# Tuning a nanobody against a ribonuclease P protein

The target is the protein component of ribonuclease P, the enzyme that trims precursor tRNAs, from Planctomycetales. Its site combines hydrophobic strand and helix surfaces with polar loops and several arginines.

Target sequence: MGHERLRWCRMSNPVDTTCKGASQRFGRHQRIRCRRDFDRVYRNDVFAADQVLVINACKNELPHARLGLSVSRRVGNAIVRNRWKRLIREGFRKNQHNMPQGIDYVVRPRRGAEGDLIEIERSLRKLAEVVSRRLQK

Starting nanobody: QVQLQESGGGLVQAGGSLRLSCAASGISISYKVMAWYRQTPGKQRERIAIIFIFNYTKYVDSVKGRFTISRDDAKNTMYLQMNSLIPEDTAVYYCNLEVGIGGRLVDFWGRGTQVTVSS

A model of the two together, with the target as the first chain:
Amino acid sequence: MGHERLRWCRMSNPVDTTCKGASQRFGRHQRIRCRRDFDRVYRNDVFAADQVLVINACKNELPHARLGLSVSRRVGNAIVRNRWKRLIREGFRKNQHNMPQGIDYVVRPRRGAEGDLIEIERSLRKLAEVVSRRLQK
Amino acid sequence: QVQLQESGGGLVQAGGSLRLSCAASGISISYKVMAWYRQTPGKQRERIAIIFIFNYTKYVDSVKGRFTISRDDAKNTMYLQMNSLIPEDTAVYYCNLEVGIGGRLVDFWGRGTQVTVSS
């Protein structure tokens, strides 16, 4: 269990996303926070992993990507886990326009991985492309 | 049921070669991480080679340059080519597959195959 307890989702309309310019923002509408959405992504059984990250993915009905974090206690203490969360969020924020849209990504660090930002950004882009191609099939 | 079956072990003279195979059934190995481990009596099982997506590989120093991990996703099989074998390579060799189940990475293991290198 690498993530915080989640609230149940309400049935809701799509979030209004009024992004201006080439946005690198990471707001609440880009986060997967509720158990139902995590469960949906996991049940879809599309994932990929490299030496840095593991990504599970599922199509969404939104014009943008969303990010869910699942950082296990196996990766370290609270300081280490919070660093992973921060770096993954930053990597997503900087690269979301270069990742396939309309997809929910649940991201976790691989056991024993070293987590510098450059490697995380590369892994996000690479794995997102892989899972996107698998989702098209 | 997910099953991993190793084969290709046996007795070999020092300096010889063996090729181990790991055939998977009940699951596709495509896009998954696989590894070879080995274990000698009284020691912990140690990962010696790992293969990631797009055939990116890593090895422990003791086998680097002598062993080669590979995979054939169409045959649902992973391999370990073992060259220039030395008596210290004597061990039970295990196939490992990482699978995402319910948001967890779960390890599946084969039953192991004995490799014995005589001097």
């Amino acid at each position: 269990m690498g993530h915080e307890r989640l609230r149940w989702c309400r049935m809701s309309n799509p979030v209004d996303t009024t992004c201006k310019g080439a946005s690198q923002r990471f707001g609440r509408h880009q986060r997967i926070r509720c158990r139902r959405d995590f469960d949906r992504v996991y049940r879809n059984d599309v994932f990929a992993a490299d030496q840095v990250l593991v990504i599970n993915a599922c199509k969404n009905e939104l014009p943008h990507a969303r990010l869910g974090l699942s950082v296990s206690r196996r990766v370290g203490n609270a300081i280490v886990r919070n660093r992973w969360k921060r770096l993954i969020r930053e990597g997503f924020r900087k690269n979301q326009h270069n990742m396939p849209q309309g997809i929910d990504y649940v991201v976790r660090p691989r056991r024993g991985a070293e987590g510098d930002l450059i490697e995380i950004e590369r892994s996000l882009r690479k794995l997102a492309e892989v899972v996107s191609r698998r989702l098209q099939k | 049921q997910v099953q991993l079956q190793e084969s290709g072990g046996g007795l070999v003279q020092a300096g010889g070669s063996l090729r181990l195979s790991c055939a998977a059934s009940g699951i596709s190995i495509s896009y998954k991480v696989m590894a070879w481990y080995r274990q000698t009596p009284g020691k912990q099982r140690e990962r010696i080679a790992i293969i990631f997506i797009f055939n990116y590989t890593k090895y422990v120093d003791s086998v680097k340059g002598r062993f080669t991990i590979s995979r054939d996703d169409a045959k649902n099989t992973m391999y370990l080519q073992m060259n220039s074998l030395i008596p210290e390579d004597t061990a039970v060799y295990y196939c490992n597959l990482e699978v995402g189940i319910g948001g967890r990475l779960v390890d599946f293991w084969g039953r192991g195959t004995q490799v014995t290198v005589s001097s």

Residues are numbered sequentially along each chain, not by an antibody scheme. All structures and binding effects here are computed estimates that await experimental testing. Each trial modifies the baseline, meaning the best design so far.

## 1. L105G

What does L105G do to binding?

Result: It is predicted to impair binding, so the baseline stays. Leu105, in the binder's CDR3, rests against Val54 on a target strand. Glycine has no side chain to supply that hydrophobic contact, which may explain why the variant cannot be placed reliably.

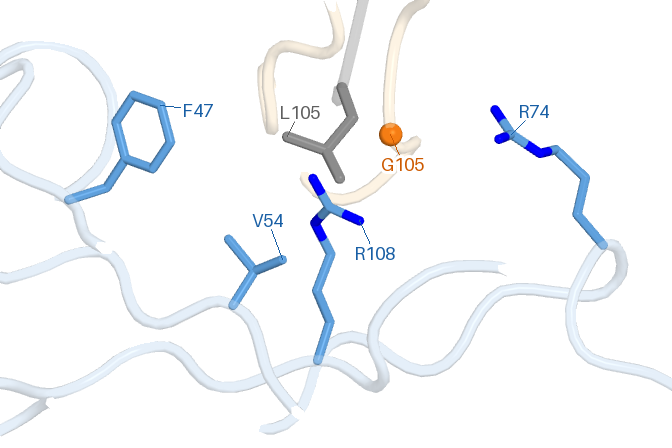
L105G beside target Phe47, Val54, Arg74 and Arg108, with the old side chain gray, the new residue orange and the target's residues blue. In every panel, a dashed line is a polar contact in that particular model; the text goes by what most predictions agree on, which may be fewer bonds.

## 2. I53V

Does I53V make the binder–target association less stable?

Result: Yes, the modelled association is less stable, and isoleucine stays. Ile53 in CDR2 meets Val130 on a target helix, whereas the valine variant has no dependable binding position. Losing one carbon probably leaves this hydrophobic contact underfilled.

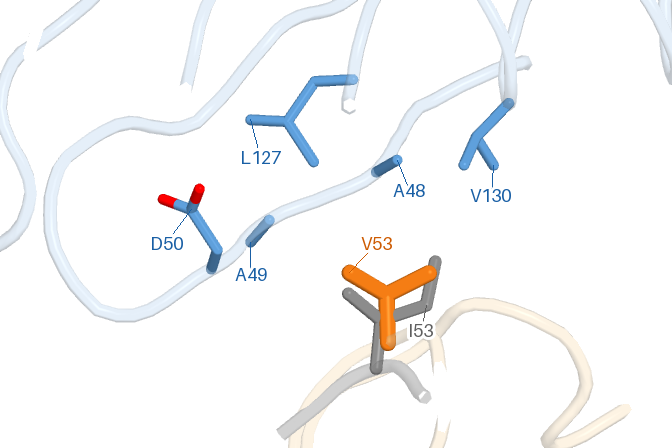
I53V near target Ala49, Leu127 and Val130.

## 3. E98Q

Is the E98Q variant worth pursuing for binding?

Result: Not for binding, which is predicted to be about the same, so glutamate stays. Glu98 in CDR3 forms salt bridges with target Arg110 and Arg111. Neutral glutamine cannot, and the binder adopts a different pose, with Gln98 against target Pro63. The tie therefore does not show that the original pose can spare the charge.

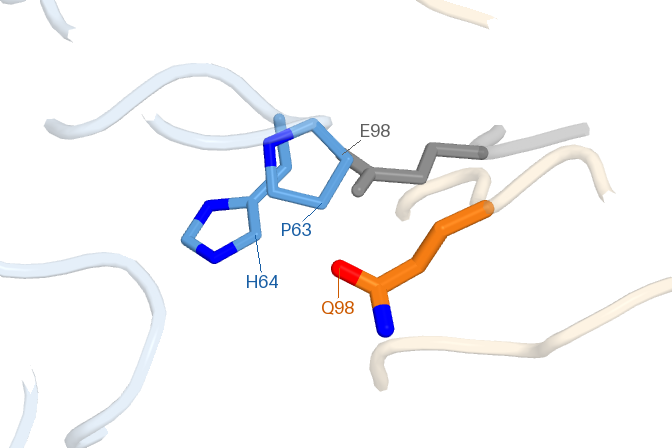
E98Q near target Pro63 and His64, with the old binder laid onto the new pose.

## 4. K32N

How does K32N affect binding?

Result: It enhances predicted binding and enters the baseline. Lys32 in CDR1 lies against target Phe47, which Asn32 only grazes. The binder's Gly102 gains a backbone hydrogen bond to target Asp45, while its Val33 loses contact with target Ala49 and Arg110. The new bond may help, as may shedding positive charge near an arginine-rich surface.

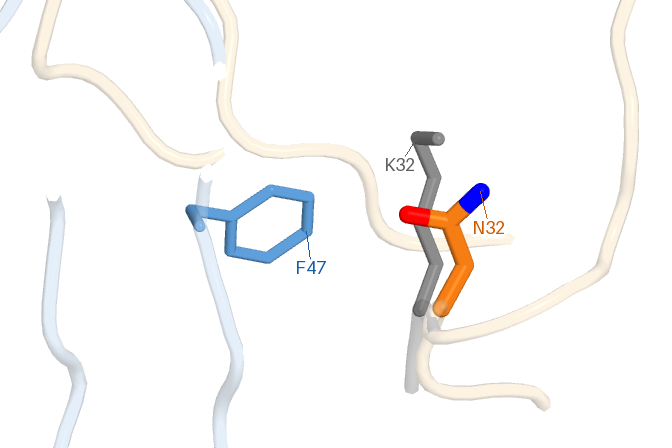
K32N beside target Phe47.

## 5. Y56T/G102R

Does Y56T/G102R destabilize the association?

Result: No, the computed association becomes more stable, and both substitutions are kept. In CDR2, Thr56 retains little of tyrosine's contact with target Gln51. In CDR3, Arg102 keeps the backbone hydrogen bond to target Asp45 and adds a salt bridge to it. It also hydrogen-bonds to the backbone of target Arg43 and lies against both residues. These additions plausibly help, although neither substitution is tested alone.

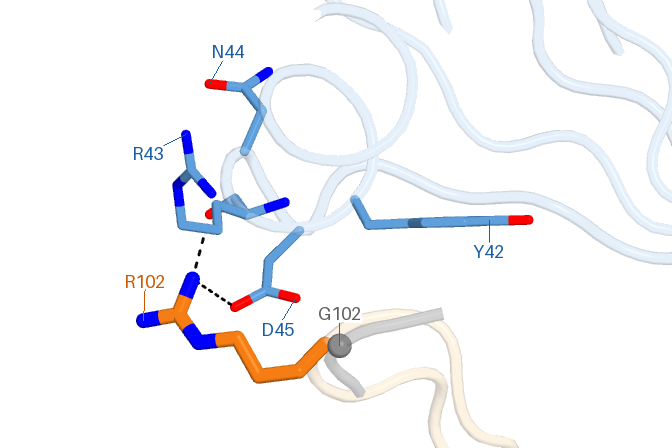
G102R beside target Tyr42, Arg43, Asn44 and Asp45.

## 6. F52K/E98Q

Is F52K/E98Q worth pursuing?

Result: No, it is predicted to bind far worse and is dropped. Phe52 in CDR2 covers target Asp50, Gln51 and Arg110, and binder Glu98 pairs with that same arginine. The variant finds no convincing pose. Adding a positive charge near Arg110 while removing a negative one likely creates repulsion.

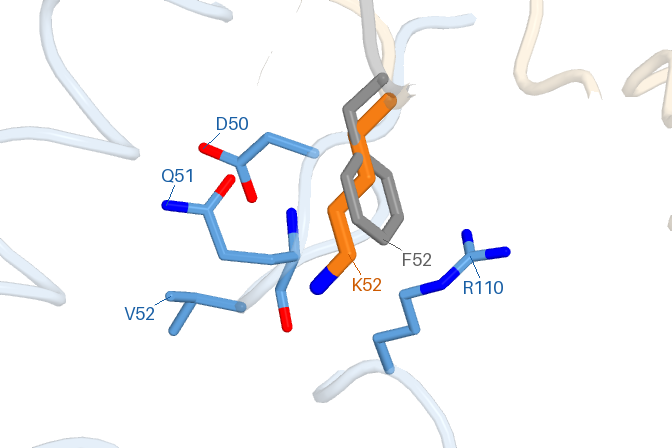
F52K laid onto the earlier pose, near target Asp50, Gln51 and Arg110.

## 7. Y31R/I101V

What does Y31R/I101V do to binding?

Result: It greatly impairs predicted binding, and the baseline stands. Tyr31 in CDR1 spans target Val130 and Arg134. Arg31 still meets Arg134, adding a backbone hydrogen bond, but loses Val130. Binder position 101 only brushes target Asp45 either way. Elsewhere, binder Leu105 reaches target Phe47, and framework Arg47 approaches target Arg110. Lost hydrophobic contact and neighbouring positive charges may both contribute.

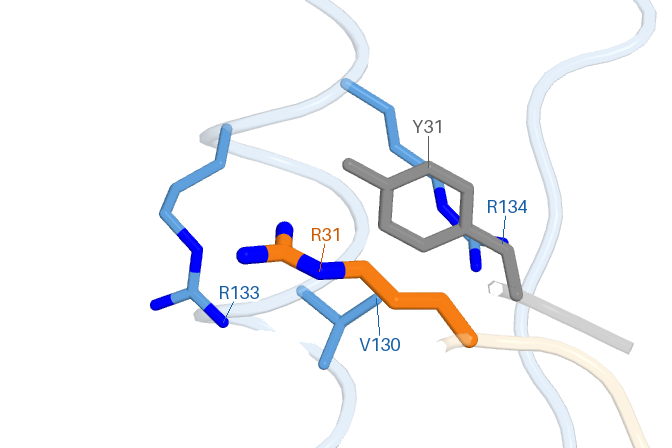
Y31R beside target Val130, Arg133 and Arg134.

## 8. V33D/V99F

Does V33D/V99F make the association less stable?

Result: Yes, it is computed to be far less stable, and neither substitution is kept. In this baseline, Val33 in CDR1 touches target Arg110, while Val99 in CDR3 skims target Phe47. The variant's placement is uncertain. Aspartate could pair with arginine, but partly burying a charge, or accommodating bulky phenylalanine, may cost too much.

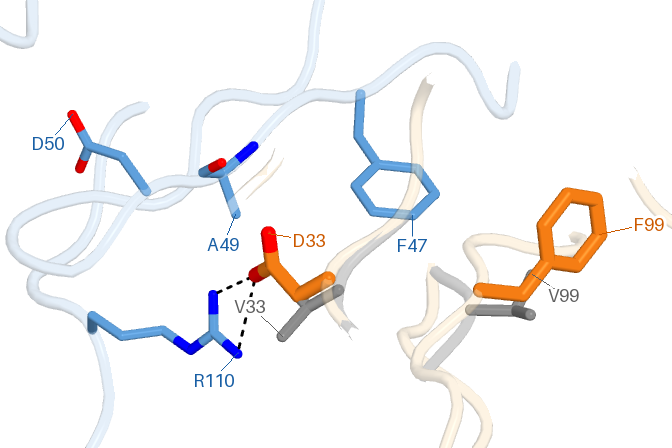
V33D/V99F near target Phe47, Ala49, Asp50 and Arg110.

## 9. V33I/R102G

Does V33I/R102G merit pursuing for binding?

Result: No, it is expected to bind worse and is set aside. Binder position 33 trades target Arg110 for Ala49. Gly102 keeps only the backbone bond to target Asp45, losing arginine's side-chain interactions. Binder Leu105 gains target Phe47, and framework Arg47 nears the like-charged target Arg110. Either substitution could be responsible.

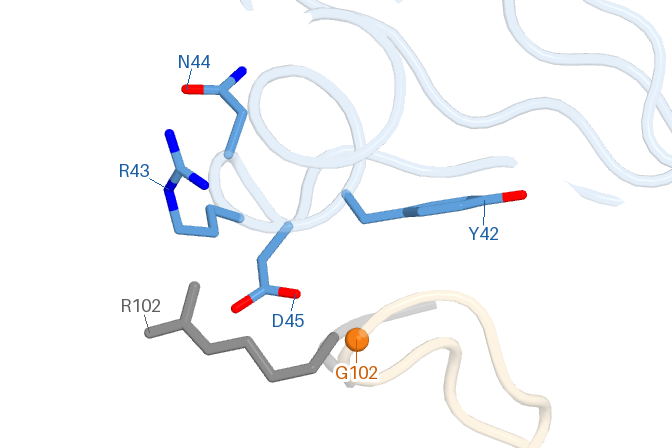
R102G beside target Tyr42, Arg43, Asn44 and Asp45.

## 10. Y31D

How does Y31D affect binding?

Result: It impairs modelled binding, so tyrosine stays. Asp31 still touches target Val130, but replaces packing against target Arg134 with a backbone hydrogen bond. Binder Ile53 also loses Val130, although binder Leu105 gains target Phe47. This helix seems to prefer a broad ring to a small acid, despite its positive charge.

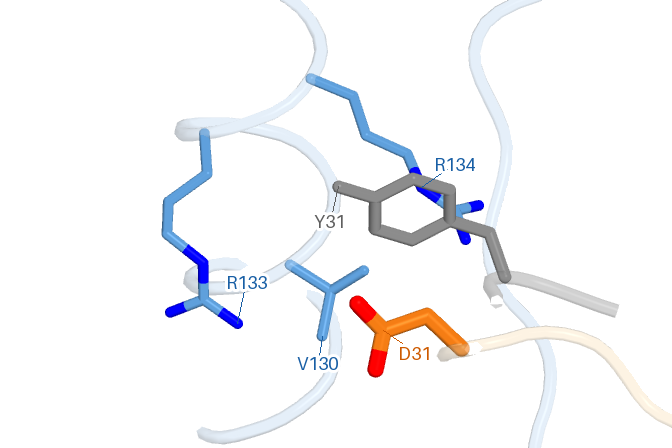
Y31D beside target Val130, Arg133 and Arg134.

## 11. S30N

Does S30N destabilize the association?

Result: No, predicted stability is about the same, and the baseline is unchanged. Neither serine nor asparagine at this CDR1 position makes a lasting target contact, which probably explains the tolerance.

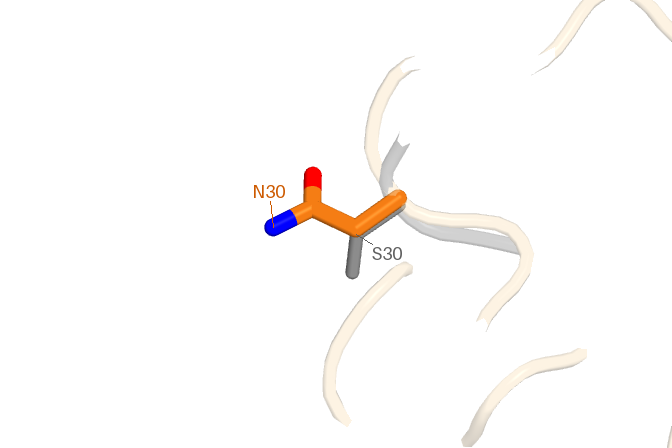
S30N, with no target residue close enough to draw.

## 12. Y31D/I50L

Is Y31D/I50L worth pursuing?

Result: No, its computed binding is far worse, and it is discarded. The pair removes the binder's ring from target Val130 and Arg134 and reshapes CDR2's Ile50, which hardly reaches target Arg110. No reliable pose emerges. The drop exceeds that of Y31D alone, suggesting that Ile50 helps support its loop.

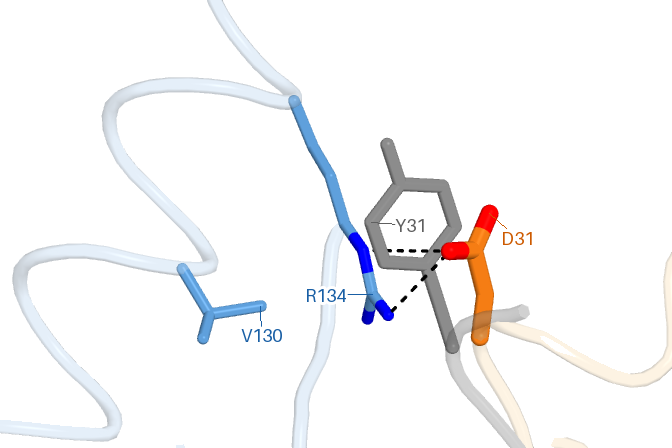
Y31D near target Val130 and Arg134.

## 13. E98Y/R102D

What does E98Y/R102D do to binding?

Result: It severely impairs predicted binding and is not kept. Both CDR3 residues lose the charges behind their salt bridges, Glu98 with target Arg110 and Arg102 with target Asp45. Asp102 might also repel Asp45, though the variant's pose is too uncertain to tell.

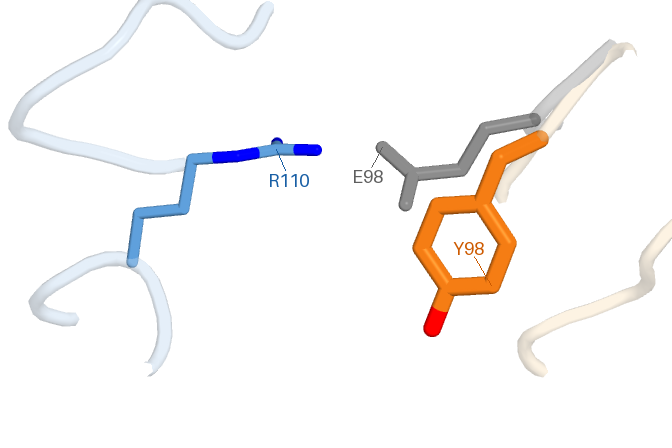
E98Y laid onto the earlier pose, beside target Arg110.

## 14. T56I/K58L

Does T56I/K58L make the association less stable?

Result: No, the modelled association becomes more stable, and both CDR2 substitutions join the baseline. Ile56 settles against target Gln51, which threonine only grazes, while position 58 stays at that residue's fringe. Binder Asn32 now rests on target Phe47, although framework Arg47 approaches target Arg110. Closer packing and less positive charge are plausible causes that this pair cannot separate.

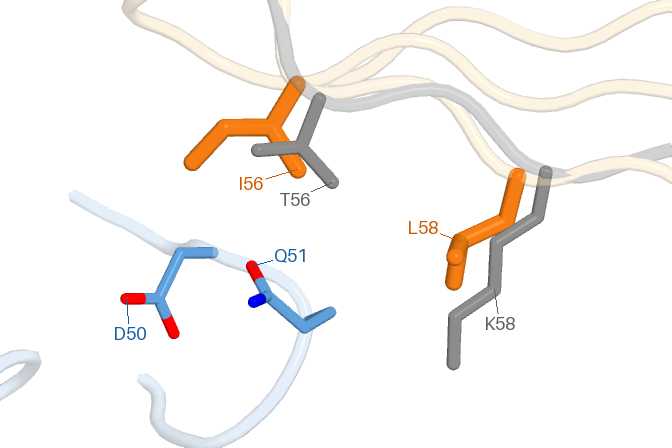
T56I/K58L beside target Asp50 and Gln51.

## 15. Y31F/I101E

Is Y31F/I101E worth pursuing for binding?

Result: No, it is predicted to bind far worse, so the baseline holds. Phe31 preserves tyrosine's packing against target Val130 and Arg134, and Glu101, like isoleucine, scarcely meets target Asp45. The contacts do not explain the loss. The missing hydroxyl or repulsion between the acids might matter.

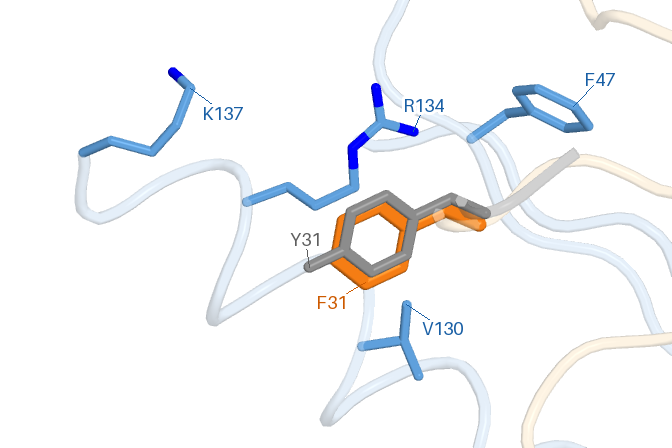
Y31F near target Phe47, Val130, Arg134 and Lys137.

## 16. R102S/G103K

How does R102S/G103K affect binding?

Result: It leaves predicted binding essentially unchanged and is not adopted. In this baseline, Arg102 leans on target Arg43 but no longer shows its salt bridge. Ser102 loses that packing, while Lys103 gains contact with target Tyr42, perhaps compensating. Their backbone hydrogen bonds, to target Asp45 and Arg108 respectively, persist.

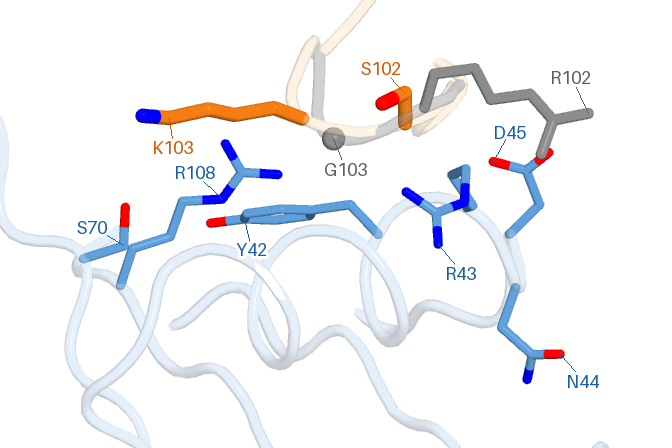
R102S/G103K near target Tyr42, Arg43, Asp45 and Arg108.

## 17. L58Y/E98W

Does L58Y/E98W destabilize the association?

Result: Yes, computed stability falls sharply, and the baseline stays. Binder Leu58 has only a glancing contact with target Gln51, whereas Glu98 forms the salt bridge to target Arg110. With both replaced by aromatics, no trustworthy pose appears. The lost charge, the added bulk or both may be responsible.

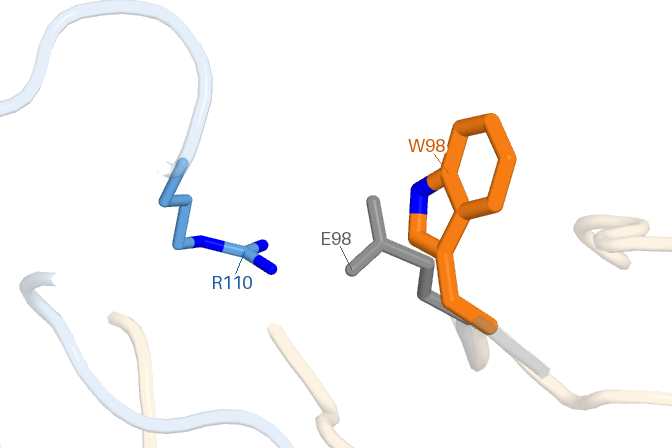
E98W laid onto the earlier pose, beside target Arg110.

## The final design

The best design comes from trial 14 and carries K32N/Y56I/K58L/G102R relative to the start. It is predicted to bind far better than the starting nanobody, with moderate confidence in the modelled interface.

Final sequence: QVQLQESGGGLVQAGGSLRLSCAASGISISYNVMAWYRQTPGKQRERIAIIFIFNITLYVDSVKGRFTISRDDAKNTMYLQMNSLIPEDTAVYYCNLEVGIRGRLVDFWGRGTQVTVSS

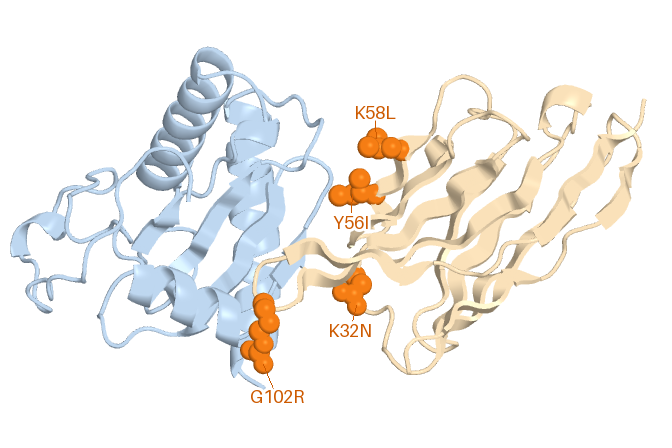
The whole final complex, with the target pale blue, the binder pale orange and side chains that differ from the start as orange spheres.

## What this target wants

The predictions favor aromatic and branched hydrophobic side chains against the target helix bearing Lys126, Leu127, Val130 and Arg134, supplied by binder Tyr31, Ile53 and Phe54. Binder Phe52 and Ile56 cover the loop around target Gln51. On the strands, binder Leu105 meets target Val54, and binder Asn32 is preferred to lysine beside target Phe47.

In CDR3, they favor an acid at 98 facing target Arg110 in this pose, and backbone hydrogen bonds from 102 and 103 to target Asp45 and Arg108. Arginine suits 102, although serine does about as well when paired with Lys103.

The models argue against shrinking binder Ile53 or Leu105, or turning Tyr31 into aspartate. Paired substitutions also warn, with less certain attribution, against positive charge at 31 or 52, acids at 33, 101 or 102, and large aromatics at 98 or 99.